# Side-chain changes in a minibinder against an Apiospora beta/gamma crystallin

The target was a beta/gamma crystallin from Apiospora.

Target sequence: MKWTNTLLSLAFTAKTILASPIVPNIMDRSRGIEVYKLTVSGLTTYNNSGNRELNGQVLRMKANKIGVYGGGDNYMTVQVYPASSQKSGCTTLHTYPIGIVDHAVAVSGQGPFRDFVDVTMPAGMSASNAATTDWNSFQMAEDHLKLDVGGQWVAFPDPDEGWNVKWFDGKSTVNQNFLPINIKYTKVNN

Starting binder: MRVEIRDADLPQSRAELERIAAEVEEFFAENPIYAGARAYFYKEGDEVWFELERDRTRIRVRLPKR

The two are predicted to dock like this:
Amino acid sequence: MKWTNTLLSLAFTAKTILASPIVPNIMDRSRGIEVYKLTVSGLTTYNNSGNRELNGQVLRMKANKIGVYGGGDNYMTVQVYPASSQKSGCTTLHTYPIGIVDHAVAVSGQGPFRDFVDVTMPAGMSASNAATTDWNSFQMAEDHLKLDVGGQWVAFPDPDEGWNVKWFDGKSTVNQNFLPINIKYTKVNN
Amino acid sequence: MRVEIRDADLPQSRAELERIAAEVEEFFAENPIYAGARAYFYKEGDEVWFELERDRTRIRVRLPKR
């Protein structure tokens, strides 16, 4: 049970996909850092989506997009550790081990739907990318992850297979086939 | 929010629809973007939908057949 996804997180820091790092457990050693995996929680009626299983699935990365992607272990599991945010009452959620180039999860783009993504920190890419990217507004509520703005996590069908996770702003009139979901966080390791 | 059944021809049993409705009510109860929303089940061709509607926000979810 304690094997989990720690090694996969270290593999994410390597430039070569699927390469396993030799230094396991760097994120949970001696620093007292709590690491969480993210899973989807939705209505029971979502369970019968053919080969597009959703409920209970862990979130993974496909490039920098975060979602439920088919093929089981073909995509690395998203693991996060919380840190302080410049925004009161909120947290940042970091995906790369301390001591290397920092990454965090964010919502990115303009409404009504923003993509759930992994981004390089500092967001020292162009100022225009930083202007549409929010990594500072996460809240770890007692049973699930949310943002401090009104809205809802949703699962959008991916054109190939699986689901892209997005944040719906709740303000726009929309008539599309996406599924409202919650995102739960669970500690990695017993 | 209350969930309504708007089509007598739905293939699900009434007991199953009421269970789903209770789950839907609980799932959305605390999110303020759904305050004052209405939700209902209906048939559109061979497909069964539930729809959650509030003023300027409308979300439709097709119930899977398998």

All structures and effects on binding described here were predicted by computer, and none was measured.

## I33E and R58W

With I33E and R58W in the binder, predicted affinity fell sharply. Binder Ile33 had rested against target Gly150, Gly151 and Gly170, while Arg58 only grazed the target. The candidate could not be placed reliably. A glutamate may have been costly to bury against the glycines, but neither change was tested alone. The starting design remained the current lead.

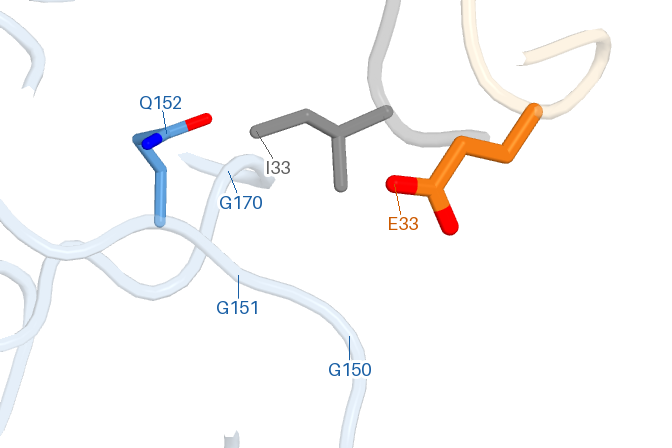
I33E overlaid on the earlier pose, with the old side chain gray, the new one orange, and target Gly150, Gly151, Gln152 and Gly170 blue. Dashes in these pictures mark polar contacts in a single prediction; the description keeps to bonds found in a majority of the models.

## R54Y and V61F

The pair R54Y and V61F improved predicted affinity. On the binder's third strand, Val61 had touched target Leu179, and Phe61 also reached Leu43 and Tyr46, suggesting that the ring filled a hydrophobic space. On the second strand, Tyr54 brushed target Phe168 and Gly170, where arginine had brushed only the glycine. Binder Thr57 also gained contact with target Val174. Either change could have contributed, and both entered the current lead.

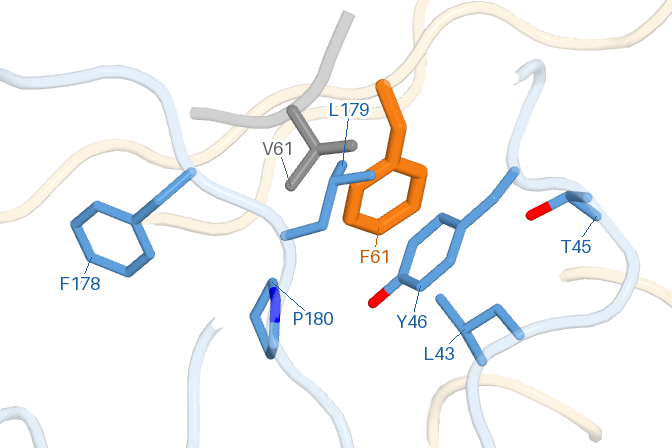
V61F among target Leu43, Tyr46, Leu179 and Pro180.

## T57V

In this binder, T57V boosted modelled binding and was kept. Thr57, on the third strand, had lain against target Phe168 and Val174, whereas valine met Phe168 and Lys171. Exchanging a hydroxyl for a methyl probably suited the aromatic neighbour. Binder Tyr54 also gained packing and a backbone hydrogen bond at target Gly170, although binder Arg56 eased away from target Thr173.

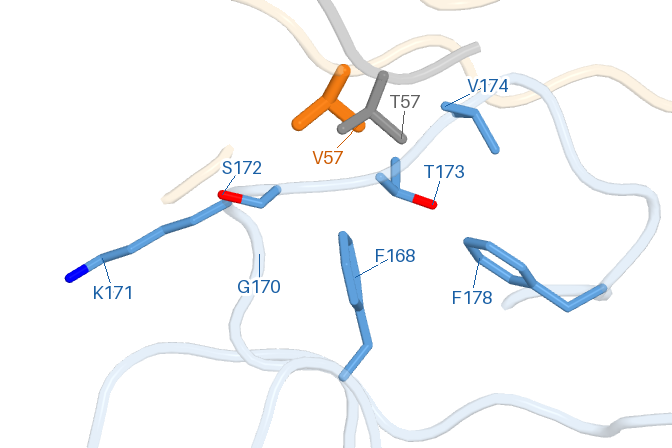
T57V beside target Phe168, Lys171 and Val174.

## F28I and R56T

Calculations indicated that F28I with R56T strongly disfavored complex formation, and both were dropped. Phe28, in the binder's first helix, had leaned on target Pro180, while loop residue Arg56 scarcely reached target Thr173. No dependable arrangement emerged. Aromatic rings stack well on proline, so losing the ring was a plausible cause, though R56T may have contributed.

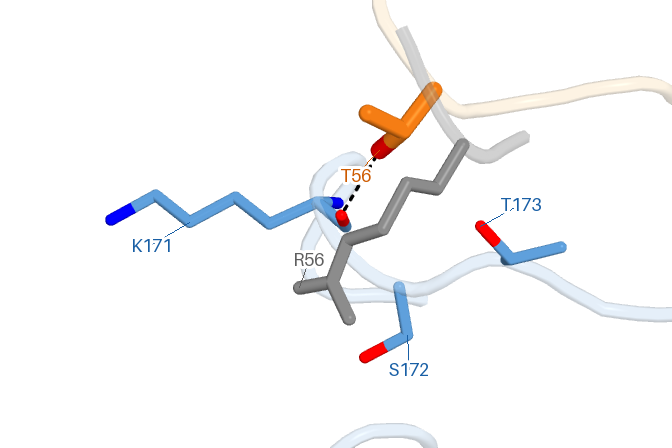
R56T near target Lys171, Ser172 and Thr173.

## Y54R

When the binder carried the reversion Y54R, its expected affinity fell. Tyr54 had nestled against target Gly170 and hydrogen-bonded to its backbone, whereas arginine found no lasting partner. The stiffer tyrosine probably held its polar group in place more easily, and it stayed in the current lead.

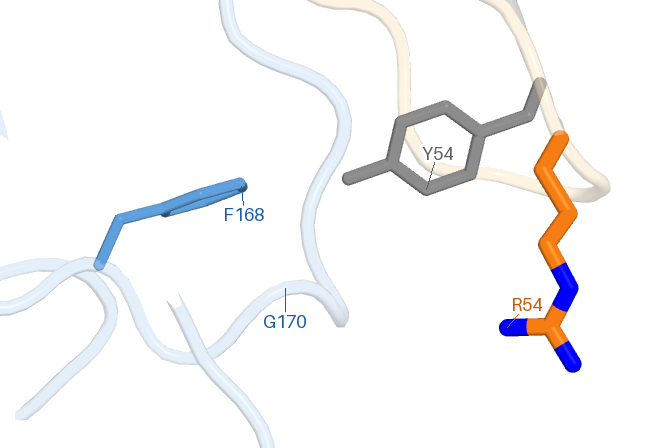
Y54R beside target Phe168 and Gly170.

## E23G and F61Y

Together, E23G and F61Y greatly weakened predicted affinity, and neither was kept. Glu23, in the binder's first helix, had contacted target Leu43 and Thr44, hydrogen-bonding to the threonine's side chain and backbone. Binder Phe61 had adjoined target Leu43 and Tyr46. The candidate's placement was uncertain. Glycine removed the carboxylate and may have loosened the helix, while tyrosine may have pushed a hydroxyl into nonpolar surroundings.

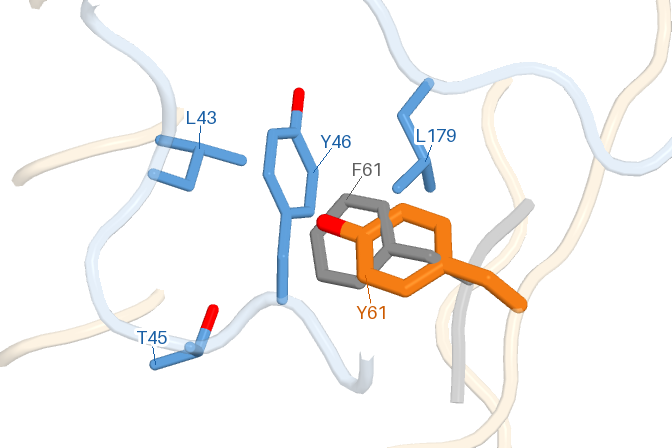
F61Y overlaid on the earlier pose, with target Leu43, Tyr46 and Leu179.

## E23S and I59K

In this binder, E23S with I59K severely reduced computed binding, so the current lead stood. The model settled on no clear complex. Serine was probably too short to reproduce the hydrogen bonds from Glu23 to target Thr44. Lysine introduced a charge on the third strand, where Ile59 had covered the hydrophobic target residues Phe178 and Pro180. Either could have explained the loss.

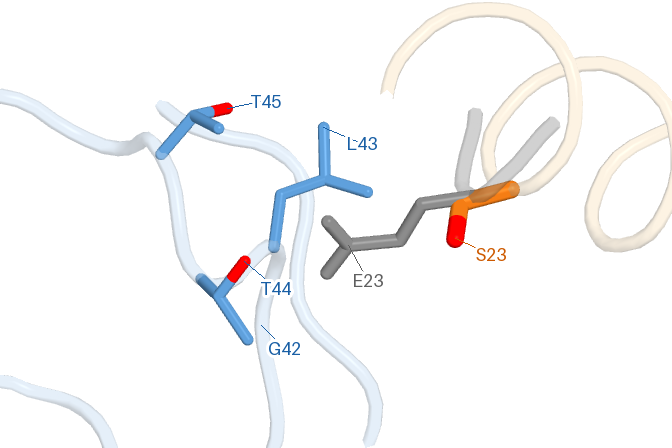
E23S overlaid on the earlier pose, with target Leu43, Thr44 and Thr45.

## V57E

Calculations showed V57E to be highly unfavorable for complex formation, and it was discarded. Binder Val57 had sat against target Phe168 and Lys171, but the glutamate candidate had no reliable position. Although the lysine might seem to offer a salt bridge, the cost of stripping water from a carboxylate beside the phenyl ring probably outweighed any attraction.

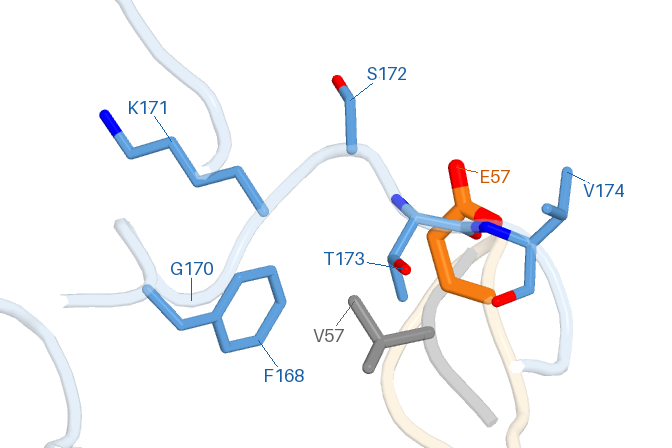
V57E overlaid on the earlier pose, with target Phe168 and Lys171.

## F27I and R56Y

With F27I and R56Y, predicted affinity dropped steeply, and the current lead was unchanged. Phe27, in the binder's first helix, had spanned target Gly42, Leu43, Pro180, Ile181 and Asn182, while Arg56 merely skimmed target Thr173. No trustworthy complex resulted. Isoleucine may have been too small to bridge these separate stretches of the target, though its effect was not isolated.

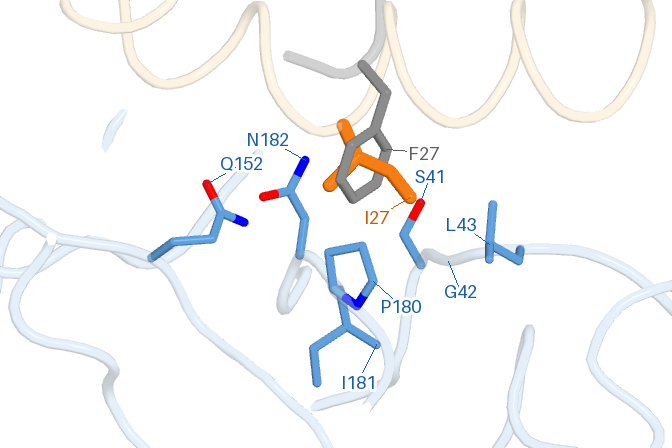
F27I among target Gly42, Leu43, Pro180, Ile181 and Asn182.

## F28H

The single change F28H greatly weakened expected affinity and was set aside. Binder Phe28 had lain on target Pro180, and with histidine the binding geometry became uncertain. A smaller, more polar ring was apparently a poor substitute, suggesting that this proline called for a broad hydrophobic face.

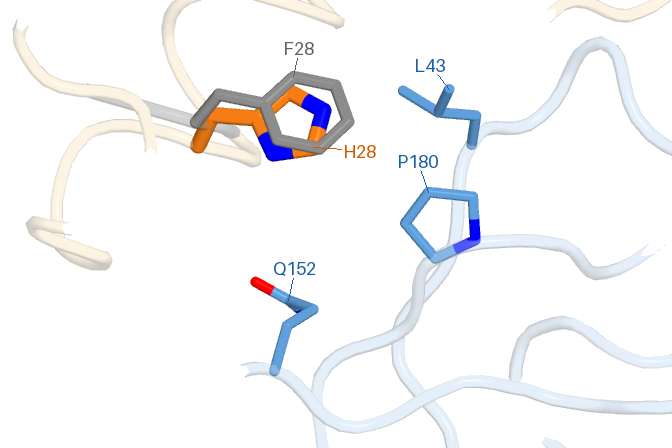
F28H near target Leu43, Gln152 and Pro180.

## Y54R, V57L and R62P

In this binder, Y54R, V57L and R62P together boosted predicted binding, and the candidate became the current lead. Arg54 gave up the tyrosine's hydrogen bond to target Gly170. Leu57 kept target Phe168 but left Lys171, and Pro62, on the third strand, lost the arginine's hydrogen bond to target Ser49. Binder Phe27 also withdrew from target Gly42.

In return, binder Ile33 gained contact with target Gly170, and binder Arg56 paired backbone to backbone with target Thr173. Because Y54R alone had been unfavorable, the benefit presumably depended on leucine, proline or both, perhaps through better seating of the strand and its preceding loop.

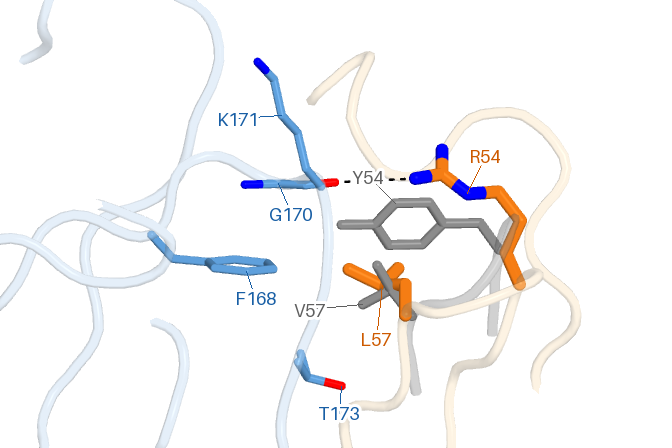
V57L and Y54R beside target Phe168, Gly170, Lys171 and Thr173.

## Y34S and F61I

Calculations indicated that Y34S with F61I heavily disfavored association, and neither was retained. Binder loop residue Tyr34 had both touched and hydrogen-bonded to target Gln152, while Phe61 had engaged target Leu43, Tyr46 and Leu179. The candidate lacked a well-defined placement. Both replacements probably lacked the reach of the rings, but their effects could not be separated.

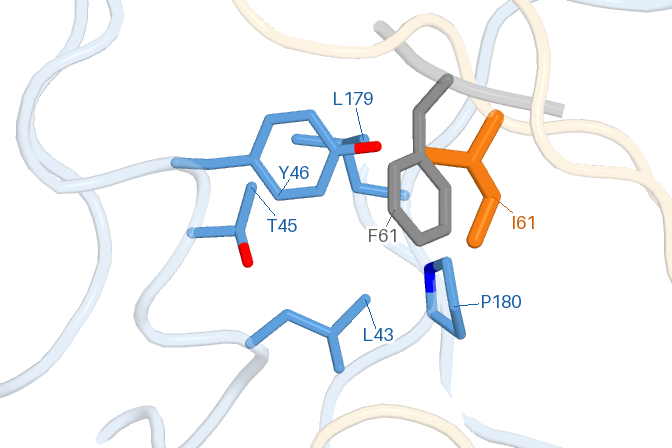
F61I among target Leu43, Tyr46 and Leu179.

## I20S, N31T and R58Q

When the binder carried I20S, N31T and R58Q, its computed affinity fell far below that of the current lead, which was kept. In the first helix, Ser20 retained little of the isoleucine's contact with target Thr45. In the following loop, Thr31 preserved the asparagine's hydrogen bond to target Gln152 but lost that to the Gly151 backbone. Binder Gln58 lacked the backbone hydrogen bond from Arg58 to target Thr173, and binder Tyr34 no longer bonded to target Gln152. These losses may have added up.

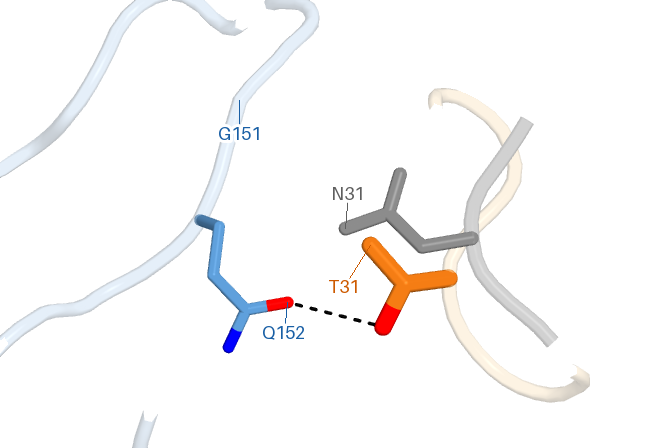
N31T beside target Gly151 and Gln152.

## F28V, R56D and R58S

The combination F28V, R56D and R58S sharply weakened modelled affinity and was not adopted. Binder Phe28 had covered target Pro180, Arg56 had rested on target Ser172, and both arginines had bonded through their backbones to target Thr173. No convincing arrangement remained. Backbone bonds can survive substitution, and the result echoed earlier replacements of Phe28, but the shift in charge may also have mattered.

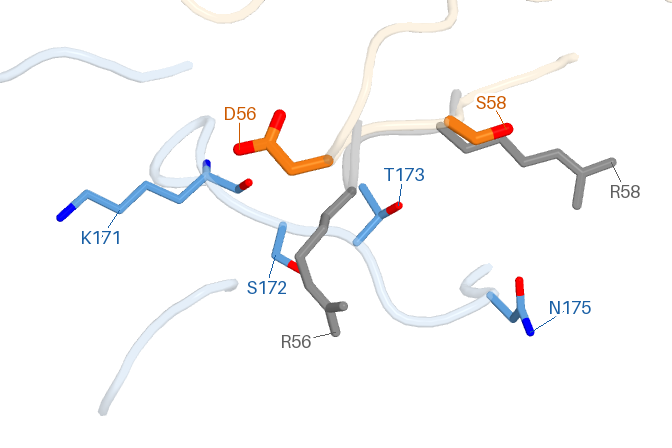
R56D and R58S overlaid on the earlier pose, with target Ser172, Thr173 and Asn175.

## N31D, F41I and R54S

In this binder, N31D, F41I and R54S greatly reduced predicted binding, leaving the current lead in place. Asp31 formed a salt bridge with target Lys146 instead of hydrogen bonds to Gly151 and Gln152. Binder Ile33 lost target Gly150, Arg56 lost its backbone pairing with target Thr173, and Leu57 left target Phe168, although Phe27 regained target Gly42. The new charge pair apparently did not compensate. Ser54 lost only a glancing contact, and first-strand position 41 had no steady contact before or after, so any effect there was probably indirect.

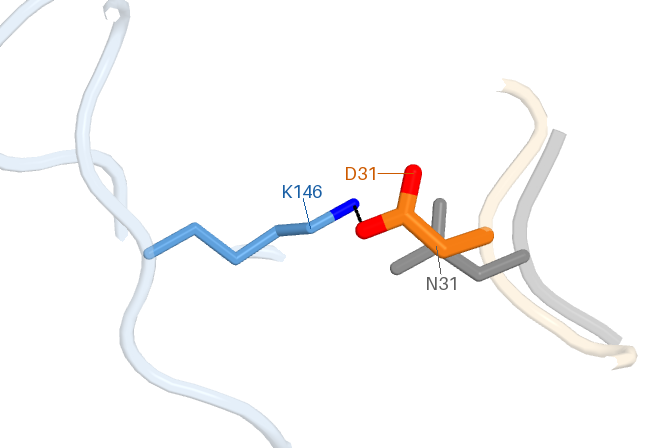
N31D with target Lys146, the old binder overlaid on the new pose.

## E23L

By calculation, E23L strongly disfavored complex formation, and glutamate was retained. The leucine candidate could not be positioned with any certainty. Leucine could in principle have matched the nonpolar contact of binder Glu23 with target Leu43 and Thr44, and it suits helices, so the missing hydrogen bonds to Thr44 were the likeliest explanation.

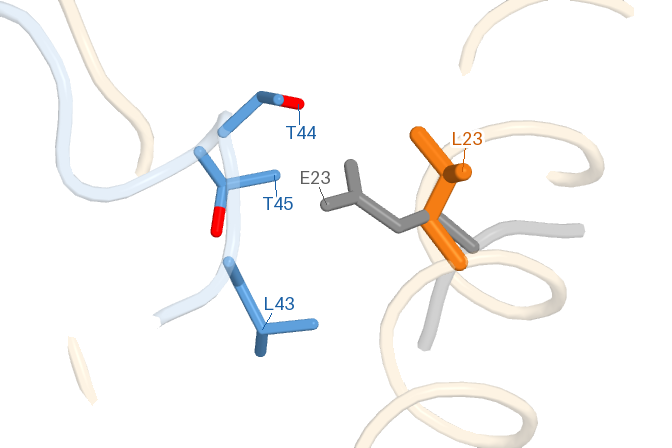
E23L overlaid on the earlier pose, with target Leu43, Thr44 and Thr45.

## R54D, L57V and P62R

With R54D, L57V and P62R, expected affinity fell steeply, and none was carried forward. Binder Val57 met target Val174 instead of Phe168, and Asp54 lost a faint contact with target Gly170. Arg62 added only a light touch on target Asn48, while Phe27 regained target Gly42. Valine had reached Phe168 in earlier candidates, so its shorter length alone did not explain the loss, and the aspartate may have contributed.

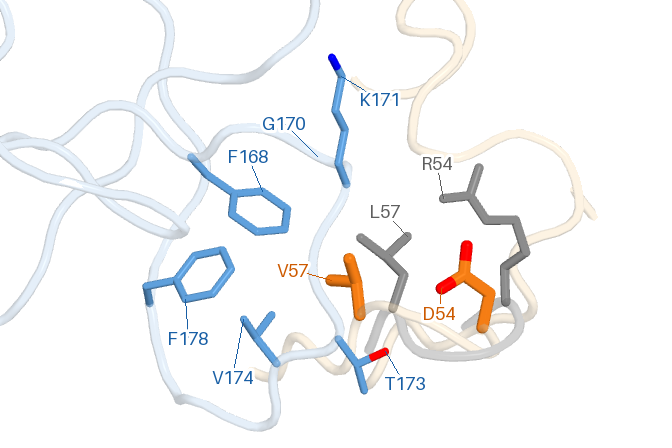
L57V and R54D near target Phe168, Gly170 and Val174.

## The final design and the target's preferences

The best design came from the candidate combining Y54R, V57L and R62P. It differed from the start by T57L, V61F and R62P, and was predicted to bind far better, with a confidently modelled interface.

Final binder: MRVEIRDADLPQSRAELERIAAEVEEFFAENPIYAGARAYFYKEGDEVWFELERDRLRIRFPLPKR

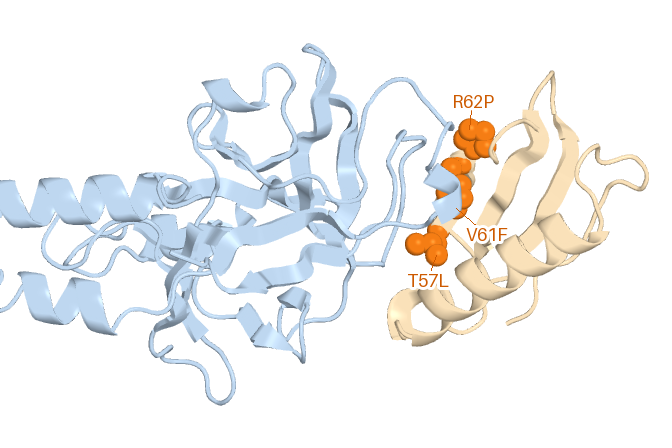
The final complex, with the target pale blue, the binder pale orange and side chains that differ from the start as orange spheres.

The predictions favored a hydrophobic centre. From the binder's helix, Phe27 and Phe28 covered target Pro180, Val24 and Phe27 met target Leu43, and Ile20 met target Thr45. The third strand did best with leucine at 57 against target Phe168, isoleucine at 59 against target Phe178 and Pro180, and phenylalanine at 61 against target Leu43, Tyr46 and Leu179. Pro62 accompanied them without a steady contact of its own.

Around that centre, the predictions favored hydrogen bonds from binder Glu23 to target Thr44, from Asn31 to target Gly151 and Gln152, from Tyr34 to target Gln152, and from the backbones of Arg56 and Arg58 to target Thr173, with nonpolar Ile33 over the target's glycines. The clearest things to avoid, each tested alone, were leucine at binder position 23, histidine at 28 and glutamate at 57. Charges at 31, 33 or 59 and smaller side chains at 20, 27, 34 or 61 also fared poorly, though they were tested only alongside other changes.